Designing a nanobody against a PLD phosphodiesterase domain

The target is a PLD phosphodiesterase domain-containing protein from unclassified Bacteroidota, possibly just one domain of it. The site is mostly helical and mixes hydrophobic side chains with charged ones.

Target sequence: MIILYGEELVKELRKHSDNLTERLWIAVPFIGGLQSVRKIIGKNWIENPNVSIRLLTDTDEFNHFNSETIQLIHERGEIKHLSGLHAKIFITDNDCLITSANLTNTAFSKRHEIGIYLDNKASNDTIEVFEEWWKKAEKVSLENLNQLIKKKTTSTEEQSGNHLKTIWVLPSDP

Starting nanobody: QVQLVESGGGLVQPGRSLRLSCAASGYEGPFIYMAWYRQAPGKQRELVASIIGDDITDYADSVKGRFTISRDNGKNTVYLQMNSLKPEDTAVYYCNVRAKGYWGQGTQVTVSS

Predicted starting complex, target first:
Amino acid sequence: MIILYGEELVKELRKHSDNLTERLWIAVPFIGGLQSVRKIIGKNWIENPNVSIRLLTDTDEFNHFNSETIQLIHERGEIKHLSGLHAKIFITDNDCLITSANLTNTAFSKRHEIGIYLDNKASNDTIEVFEEWWKKAEKVSLENLNQLIKKKTTSTEEQSGNHLKTIWVLPSDP
Amino acid sequence: QVQLVESGGGLVQPGRSLRLSCAASGYEGPFIYMAWYRQAPGKQRELVASIIGDDITDYADSVKGRFTISRDNGKNTVYLQMNSLKPEDTAVYYCNVRAKGYWGQGTQVTVSS
């Protein structure tokens, strides 16, 4: 077990996420943009087809969802909704990080966040809890995700953007 | 389904430039992740460059500063500008979109005097 804070939190997560072979399973209520994802969990999970990708989140709460990040995760894996989810868990192969930090650059760079990295034996119970939650969680269709993103982006229309920020899952807006 | 077509390969002298293109068809909307890989004879396929979204780029150390990945807004087309080519760059170059695991047929680049 390793207690992590400050820069060591993201550094240790990246050591694991850059070397994935089996799974990247994430439970978080908040998810940042593509830059946040690239900095926090790297890109090995995108490039290695053997890595199982799961995102468990709560779409009922007031959340900041980045449409490009959601599209990338949906194209690579599966997203499910669990009402009341507030855990922050990053399962990297057979190890896991339990932390106060969301998958956002703000959490990993500007806030005082703490976490604990569990190895094989200590992580097994966490993986089992994730699987129990996953089993009862509801699949979120691409159409529903796009509707949720559109509803939230009407209040946060300040992305640096071109039409690539409009995800393909709905007809690209004009 | 999704088809990826690479073009722009050829035989060039060391120090010259080539521009590779990869066009995706059979899929509506942009891929968020697009990449170039290469495979030299007798070697494993290796990542050359990747782009996530509009501008999050990564490069293999061996090509940094010489190669540039880019994409066409409004089209699923990715480019690889290859400058200052070396004999070690000789390989078949493949386009890939990892979100769906699709690969192109490849385009041969040969750098020889």
């Amino acid at each position: 077990m390793i207690i992590l804070y400050g820069e060591e939190l993201v550094k240790e997560l990246r050591k694991h996420s850059d070397n994935l072979t089996e799974r990247l399973w994430i439970a978080v209520p908040f998810i940042g943009g593509l830059q946040s994802v690239r900095k926090i969990i790297g890109k090995n999970w995108i490039e290695n087809p053997n890595v199982s990708i799961r995102l468990l989140t709560d779409t009922d709460e007031f959340n900041h969802f980045n449409s490009e990040t959601i599209q990338l995760i949906h194209e690579r894996g599966e997203i499910k909704h669990l009402s009341g989810l507030h855990a922050k868990i990053f399962i990297t192969d057979n190890d896991c990080l339990i932390t106060s930090a969301n998958l956002t650059n703000t959490a990993f760079s500007k806030r005082h966040e703490i976490g604990i990295y569990l190895d094989n034996k200590a992580s097994n119970d966490t993986i089992e809890v994730f699987e129990e939650w996953w089993k009862k969680a509801e699949k979120v269709s691409l159409e529903n995700l796009n509707q949720l993103i559109k509803k939230k982006t009407t209040s946060t229309e300040e992305q640096s953007g071109n039409h690539l920020k409009t995800i393909w899952v709905l007809p690209s807006d004009p | 389904q999704v088809q990826l077509v690479e073009s722009g390969g050829g035989l060039v002298q060391p120090g010259r430039s080539l521009r590779l293109s990869c066009a995706a068809s059979g899929y509506e909307g942009p891929f968020i992740y697009m990449a170039w890989y290469r495979q030299a004879p007798g070697k494993q396929r290796e990542l050359v460059a990747s782009i996530i979204g509009d501008d999050i780029t990564d490069y293999a150390d061996s090509v940094k500063g010489r190669f540039t990945i880019s994409r066409d807004n409004g089209k699923n087309t990715v480019y690889l500008q290859m400058n200052s080519l070396k004999p070690e760059d000789t390989a078949v170059y493949y386009c890939n979109v990892r979100a769906k695991g699709y690969w192109g047929q490849g385009t041969q680049v040969t750098v020889s005097s």

Numbering runs sequentially along each chain, not by an antibody scheme. All structures and outcomes here are computed rather than measured, so real binding may differ.

Initially, the binder's Ile32, Ile52 and Ile56 gather around target Leu34, its Tyr33 lies against target Ile46 and Glu47, and its Asp58 pairs with target Arg38. Each candidate is built on and compared with the baseline, the best design so far.

1. Q: What do S50R and D54M do in CDR2? A: Predicted binding is much weaker. Binder Ser50 only grazes the target. Arginine there forms a salt bridge with target Glu47 but sits near the positive Arg38 and Lys43, and the pose shifts, perhaps through repulsion. Binder position 54 makes no lasting contact either way.

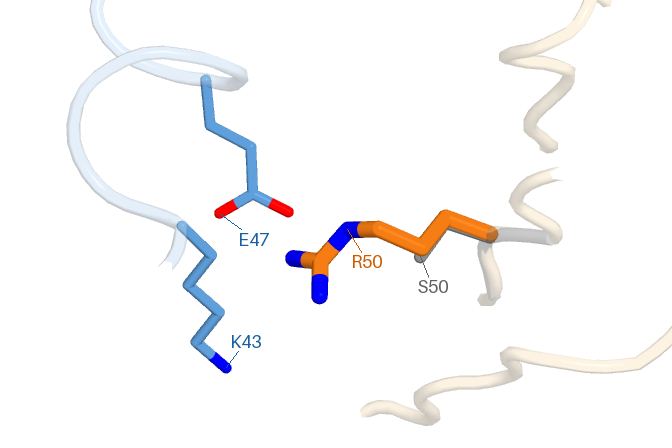
S50R near target Lys43 and Glu47, with the old binder laid onto the new pose (old side chain gray, new orange, target blue). Dashes in these pictures mark polar contacts in a single prediction; the text follows the consensus of the predictions, so the two can differ.

2. Q: What if S50R comes with I52S? A: This candidate falls far behind in the prediction, with no reliable placement. Serine removes the hydrophobic side chain that meets target Leu34, though the arginine may also be responsible.

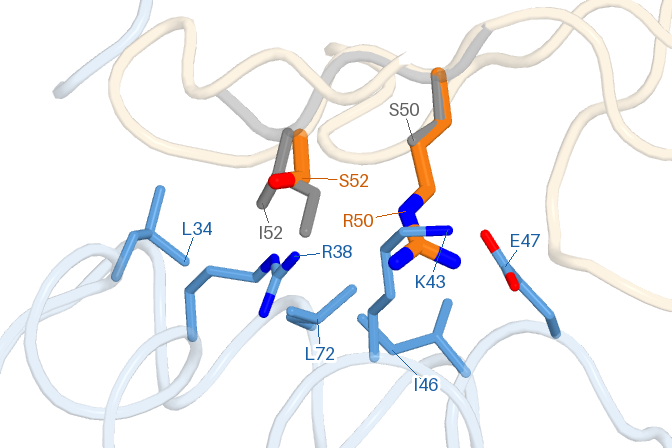
S50R and I52S laid onto the earlier pose, near target Leu34, Lys43 and Glu47.

3. Q: How do P30G and S50N fare? A: Computed binding is about level, and the baseline stays. The pose shifts: CDR1 position 30 loses its backbone hydrogen bond to target Gln71, while binder Asn50 gains a hydrogen bond to target Lys43. These may offset each other.

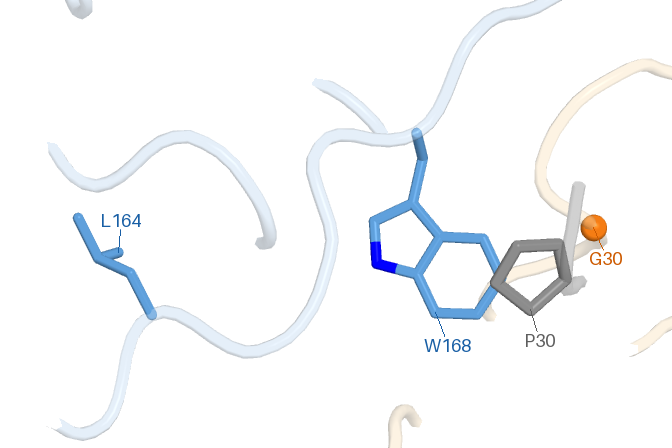
P30G with target Leu164 and Trp168.

4. Q: What follows from P30N, I32N, Y33F and I52M? A: The modelled interface deteriorates sharply. Binder Asn32 no longer touches target Leu34 or Gln71, and Phe33, lacking a hydroxyl, loses the hydrogen bond to target Glu47. The backbone bond to Gln71 also goes. Binder Met52 adds contact with target Leu72, apparently too little to compensate.

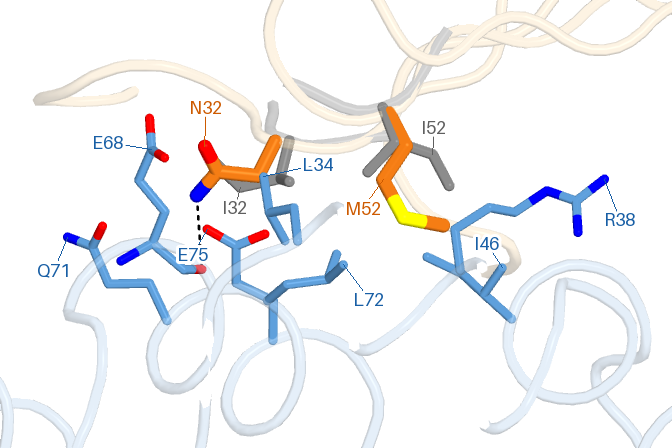
I32N and I52M among target Leu34, Glu68, Gln71 and Leu72.

5. Q: And Y27E, G29W, I52S and D58A? A: Computed binding drops steeply, and the binder finds no dependable pose. The changes remove side chains that engage target Glu75, Leu34 and Arg38, so no single cause stands out.

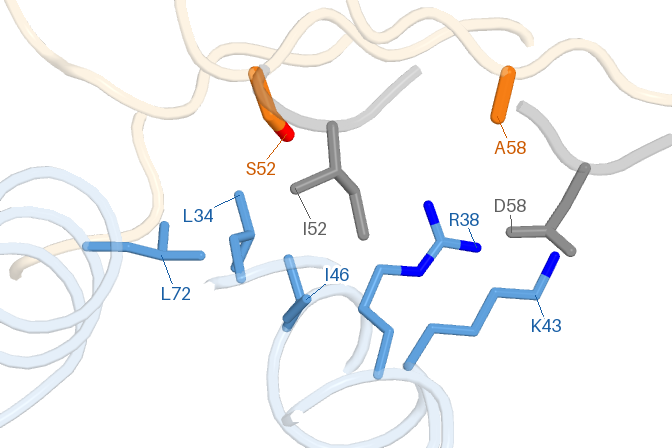
I52S and D58A near target Leu34, Arg38 and Lys43.

6. Q: What happens with Y33W and S50A? A: Predicted binding is far weaker. Binder Trp33 still rests against target Ile46 and Glu47 but lacks tyrosine's hydrogen bond, and Ala50 makes no lasting contact. The missing hydroxyls may matter.

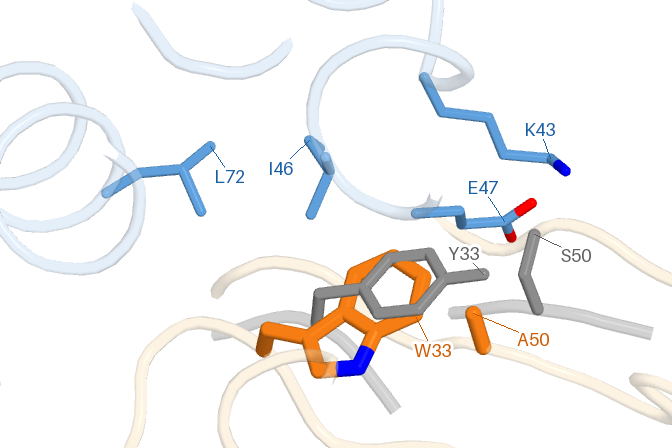
Y33W and S50A beside target Lys43, Ile46 and Glu47.

7. Q: How about Y33N with D58M? A: The candidate comes out far behind in the prediction, its placement uncertain. It gives up both the ring against target Ile46 and the negative charge facing target Arg38, and either loss could be costly.

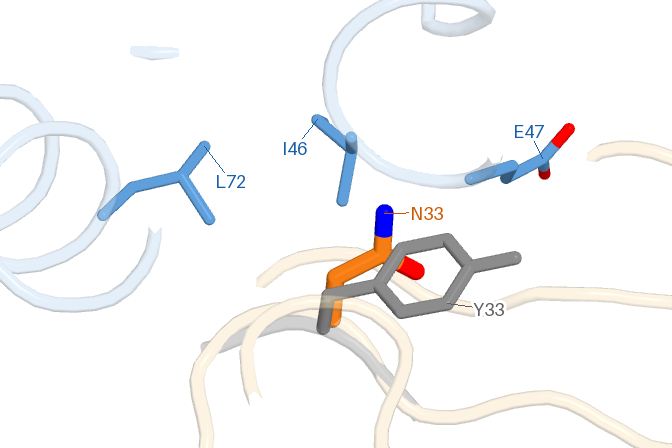
Y33N laid onto the earlier pose, near target Ile46 and Glu47.

8. Q: What comes of G29F, P30T, D54T and R98K? A: Computed binding goes down. In a shifted pose, binder Phe29 reaches target Gln71, Leu142, Asn146 and Ile149, where glycine had no lasting contact. However, Thr30 loses the backbone bond to Gln71, and Lys98 in CDR3 lets go of target Ile46 and Pro49.

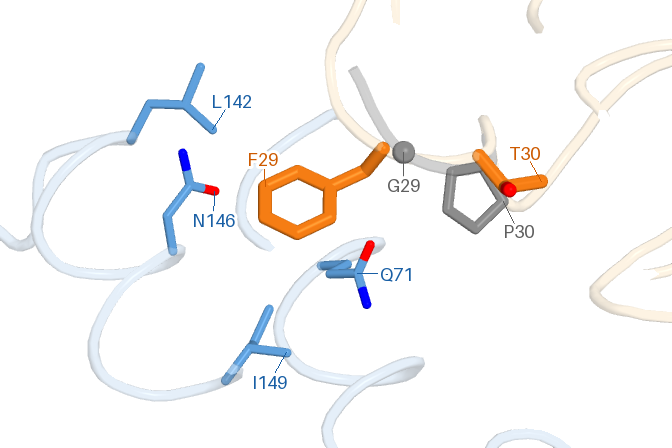
G29F and P30T near target Gln71, Leu142, Asn146 and Ile149, with the old binder laid onto the new pose.

9. Q: Where do I32S and D58E lead? A: The modelled interface deteriorates. Binder Ser32 hydrogen-bonds to target Glu75 but keeps only Leu72 of its former neighbours. Binder Glu58 forms salt bridges with target Arg38 and Lys43, while binder Asp54 ends up near the like-charged target Glu68. Lost packing plausibly outweighs the polar gains.

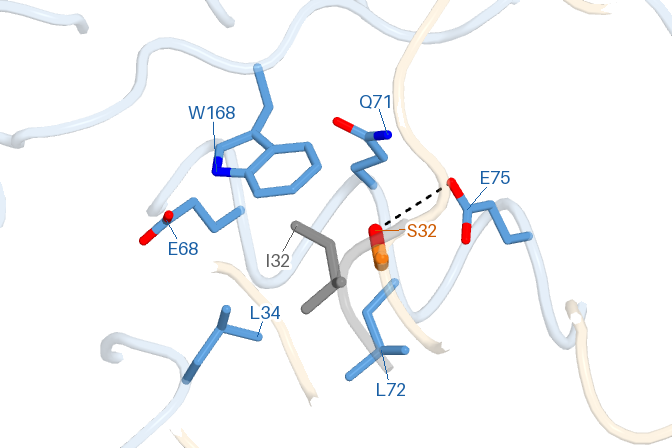
I32S among target Leu34, Leu72 and Glu75.

10. Q: What is the effect of G53K and D54S? A: Predicted binding is much weaker, with no trustworthy pose. Binder Gly53 just brushes target Leu34, so lysine may lack room or distort CDR2.

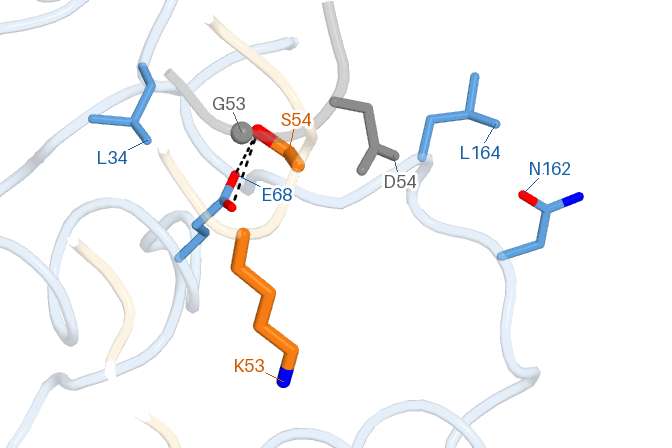
G53K and D54S near target Leu34 and Glu68.

11. Q: What about Y27E, P30G, I32M and D58P? A: This candidate comes out behind in the prediction. The binder moves, with Glu27 reaching target Pro171 and Ser172, and Met32 exchanging target Leu34 for Trp168. Proline cannot keep the salt bridge to target Arg38, and binder Tyr33 leaves target Ile46 and Glu47 for Glu75 and Arg76. The new contacts seem a poor trade.

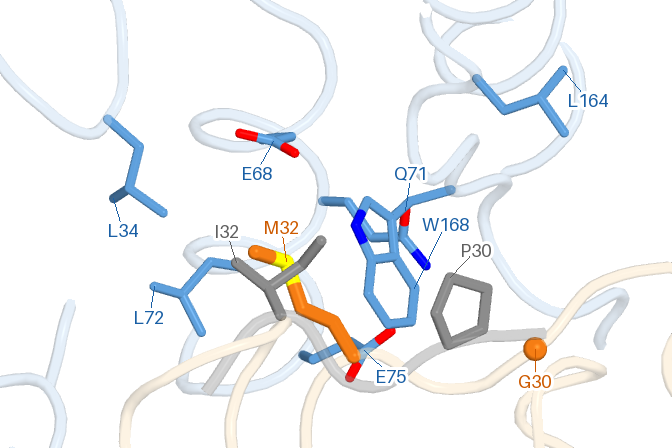
I32M and P30G near target Leu34, Leu72 and Trp168.

12. Q: How do P30M and I56S turn out? A: Computed binding falls a long way, and the model cannot place the binder with confidence. Binder Ile56 covers target Leu34, Gln35 and Arg38, a job for which serine is probably too small and polar, though Met30 may contribute.

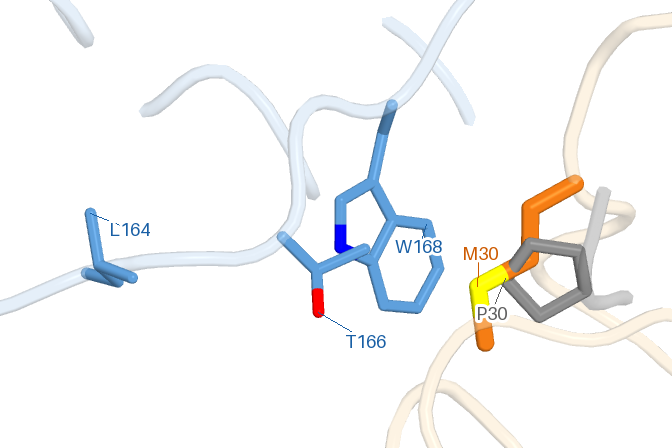
P30M with target Leu164, Thr166 and Trp168.

13. Q: What do G29T, I32Q, Y33D and D58L bring? A: The modelled interface deteriorates badly, leaving no credible pose. Polar side chains replace the binder's Ile32 and Tyr33, aspartate may repel target Glu47, and leucine cannot form a salt bridge with target Arg38.

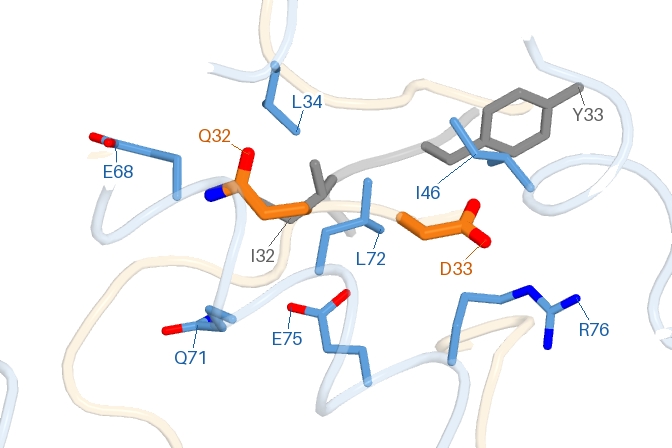
I32Q and Y33D near target Leu34, Ile46 and Glu75.

14. Q: What results from I52V, R98G, A99S and K100R? A: Predicted binding is stronger, and all these changes enter the baseline. Binder Val52 still meets target Leu34. In CDR3, Gly98 gives up arginine's packing, but Ser99 touches target Ile46, and Arg100 hydrogen-bonds to the backbone of target Glu75 and Arg76, where lysine had no lasting contact. The backbones of binder Ile32 and Tyr33 also bond to Glu75. Together these may outweigh Tyr33's lost contact with target Glu47.

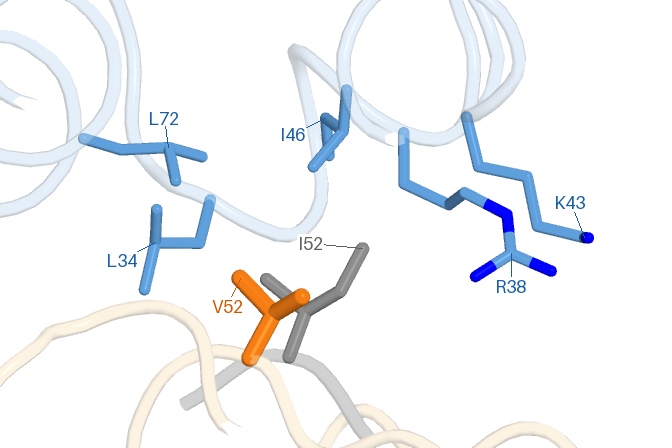
I52V near target Leu34, Ile46 and Leu72.

15. Q: How does the new baseline take F31R and G53V? A: Computed binding goes down sharply, with no convincing placement. The binder loses the Phe31 ring that lies against target Glu75, and valine may crowd the space Gly53 occupies beside target Leu34 and Glu68.

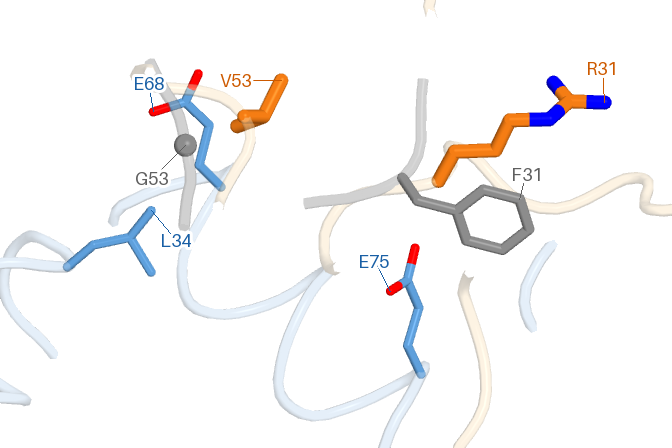
G53V and F31R near target Leu34, Glu68 and Glu75.

16. Q: What do G29L and T57I change? A: The modelled interface improves, and both are carried forward. Binder Leu29 supplies packing against target Gln71 and Asn146 that glycine lacked, and binder Glu28 gains a hydrogen bond to Asn146. Position 57 stays clear of the target, making leucine the likelier contributor, though it is not tested alone.

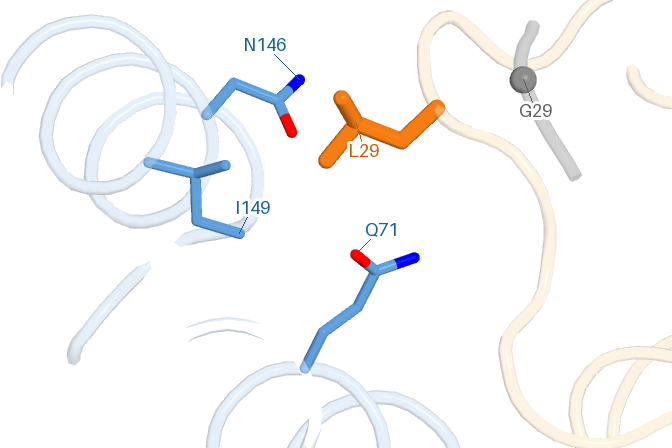
G29L with target Gln71, Asn146 and Ile149.

17. Q: What happens with P30I and G101Y? A: The candidate comes out ahead in the prediction and becomes the baseline. Binder Ile30 keeps proline's backbone bond to target Gln71, and position 101 still makes no lasting contact, so direct contacts do not explain the gain. It may be indirect, as binder Tyr33 regains its hydrogen bond to target Glu47 and touches target Arg76.

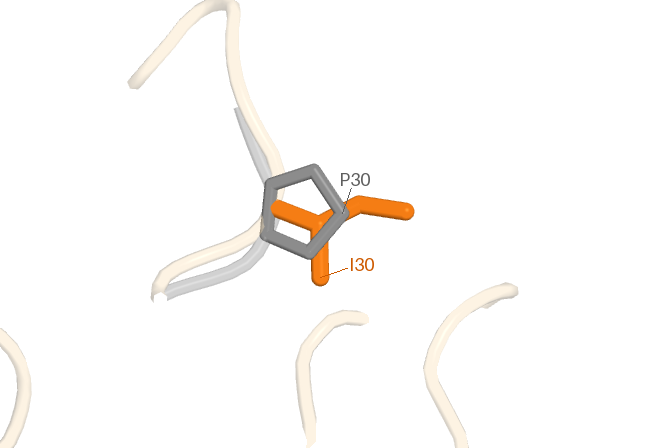
P30I, with no target residue close enough to be drawn.

18. Q: And L29K with R100Y? A: Predicted binding is weaker, so the baseline stands. Binder Lys29 only skims target Gln71, whereas leucine also meets Asn146 and Ile149. Binder Tyr100 touches target Pro49 but loses arginine's hydrogen bonds to the backbone of target Trp45, Asn48, Val51 and Arg76. The pose shifts, and binder Glu28 loses its salt bridge to target Lys150.

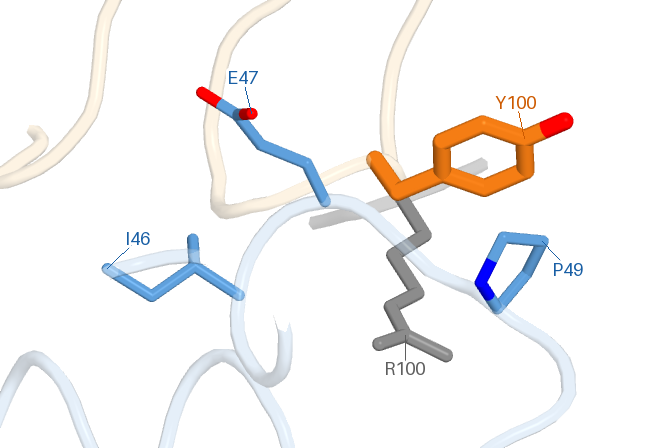
R100Y near target Ile46, Glu47 and Pro49, with the old binder laid onto the new pose.

The best design is candidate 17, carrying G29L, P30I, I52V, T57I, R98G, A99S, K100R and G101Y. Its predicted binding is far stronger than the starting design's, and its interface is modelled with confidence.

Final sequence: QVQLVESGGGLVQPGRSLRLSCAASGYELIFIYMAWYRQAPGKQRELVASIVGDDIIDYADSVKGRFTISRDNGKNTVYLQMNSLKPEDTAVYYCNVGSRYYWGQGTQVTVSS

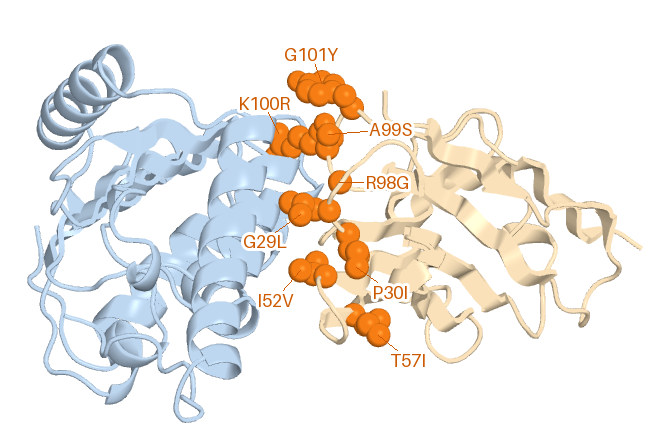
The final complex, target pale blue and binder pale orange, with side chains that differ from the start as orange spheres.

What does this target want? Since changes always come in groups, each preference is an inference. The predictions favor branched hydrophobic side chains at binder positions 32, 52 and 56, around target Leu34 and Leu72, and leucine at 29, against target Gln71, Asn146 and Ile149. They favor tyrosine at 33, with its ring on target Ile46 and its hydroxyl toward Glu47, and aspartate at 58, facing target Arg38 and Lys43. Arginine at 100 suits the target's backbone carbonyls, and CDR1's own backbone bonds to target Gln71 and Glu75 look worth keeping.

The predictions argue against polar replacements at binder positions 32, 52 and 56, arginine at 50, replacing Gly53 with something larger, and giving up Tyr33 or Asp58.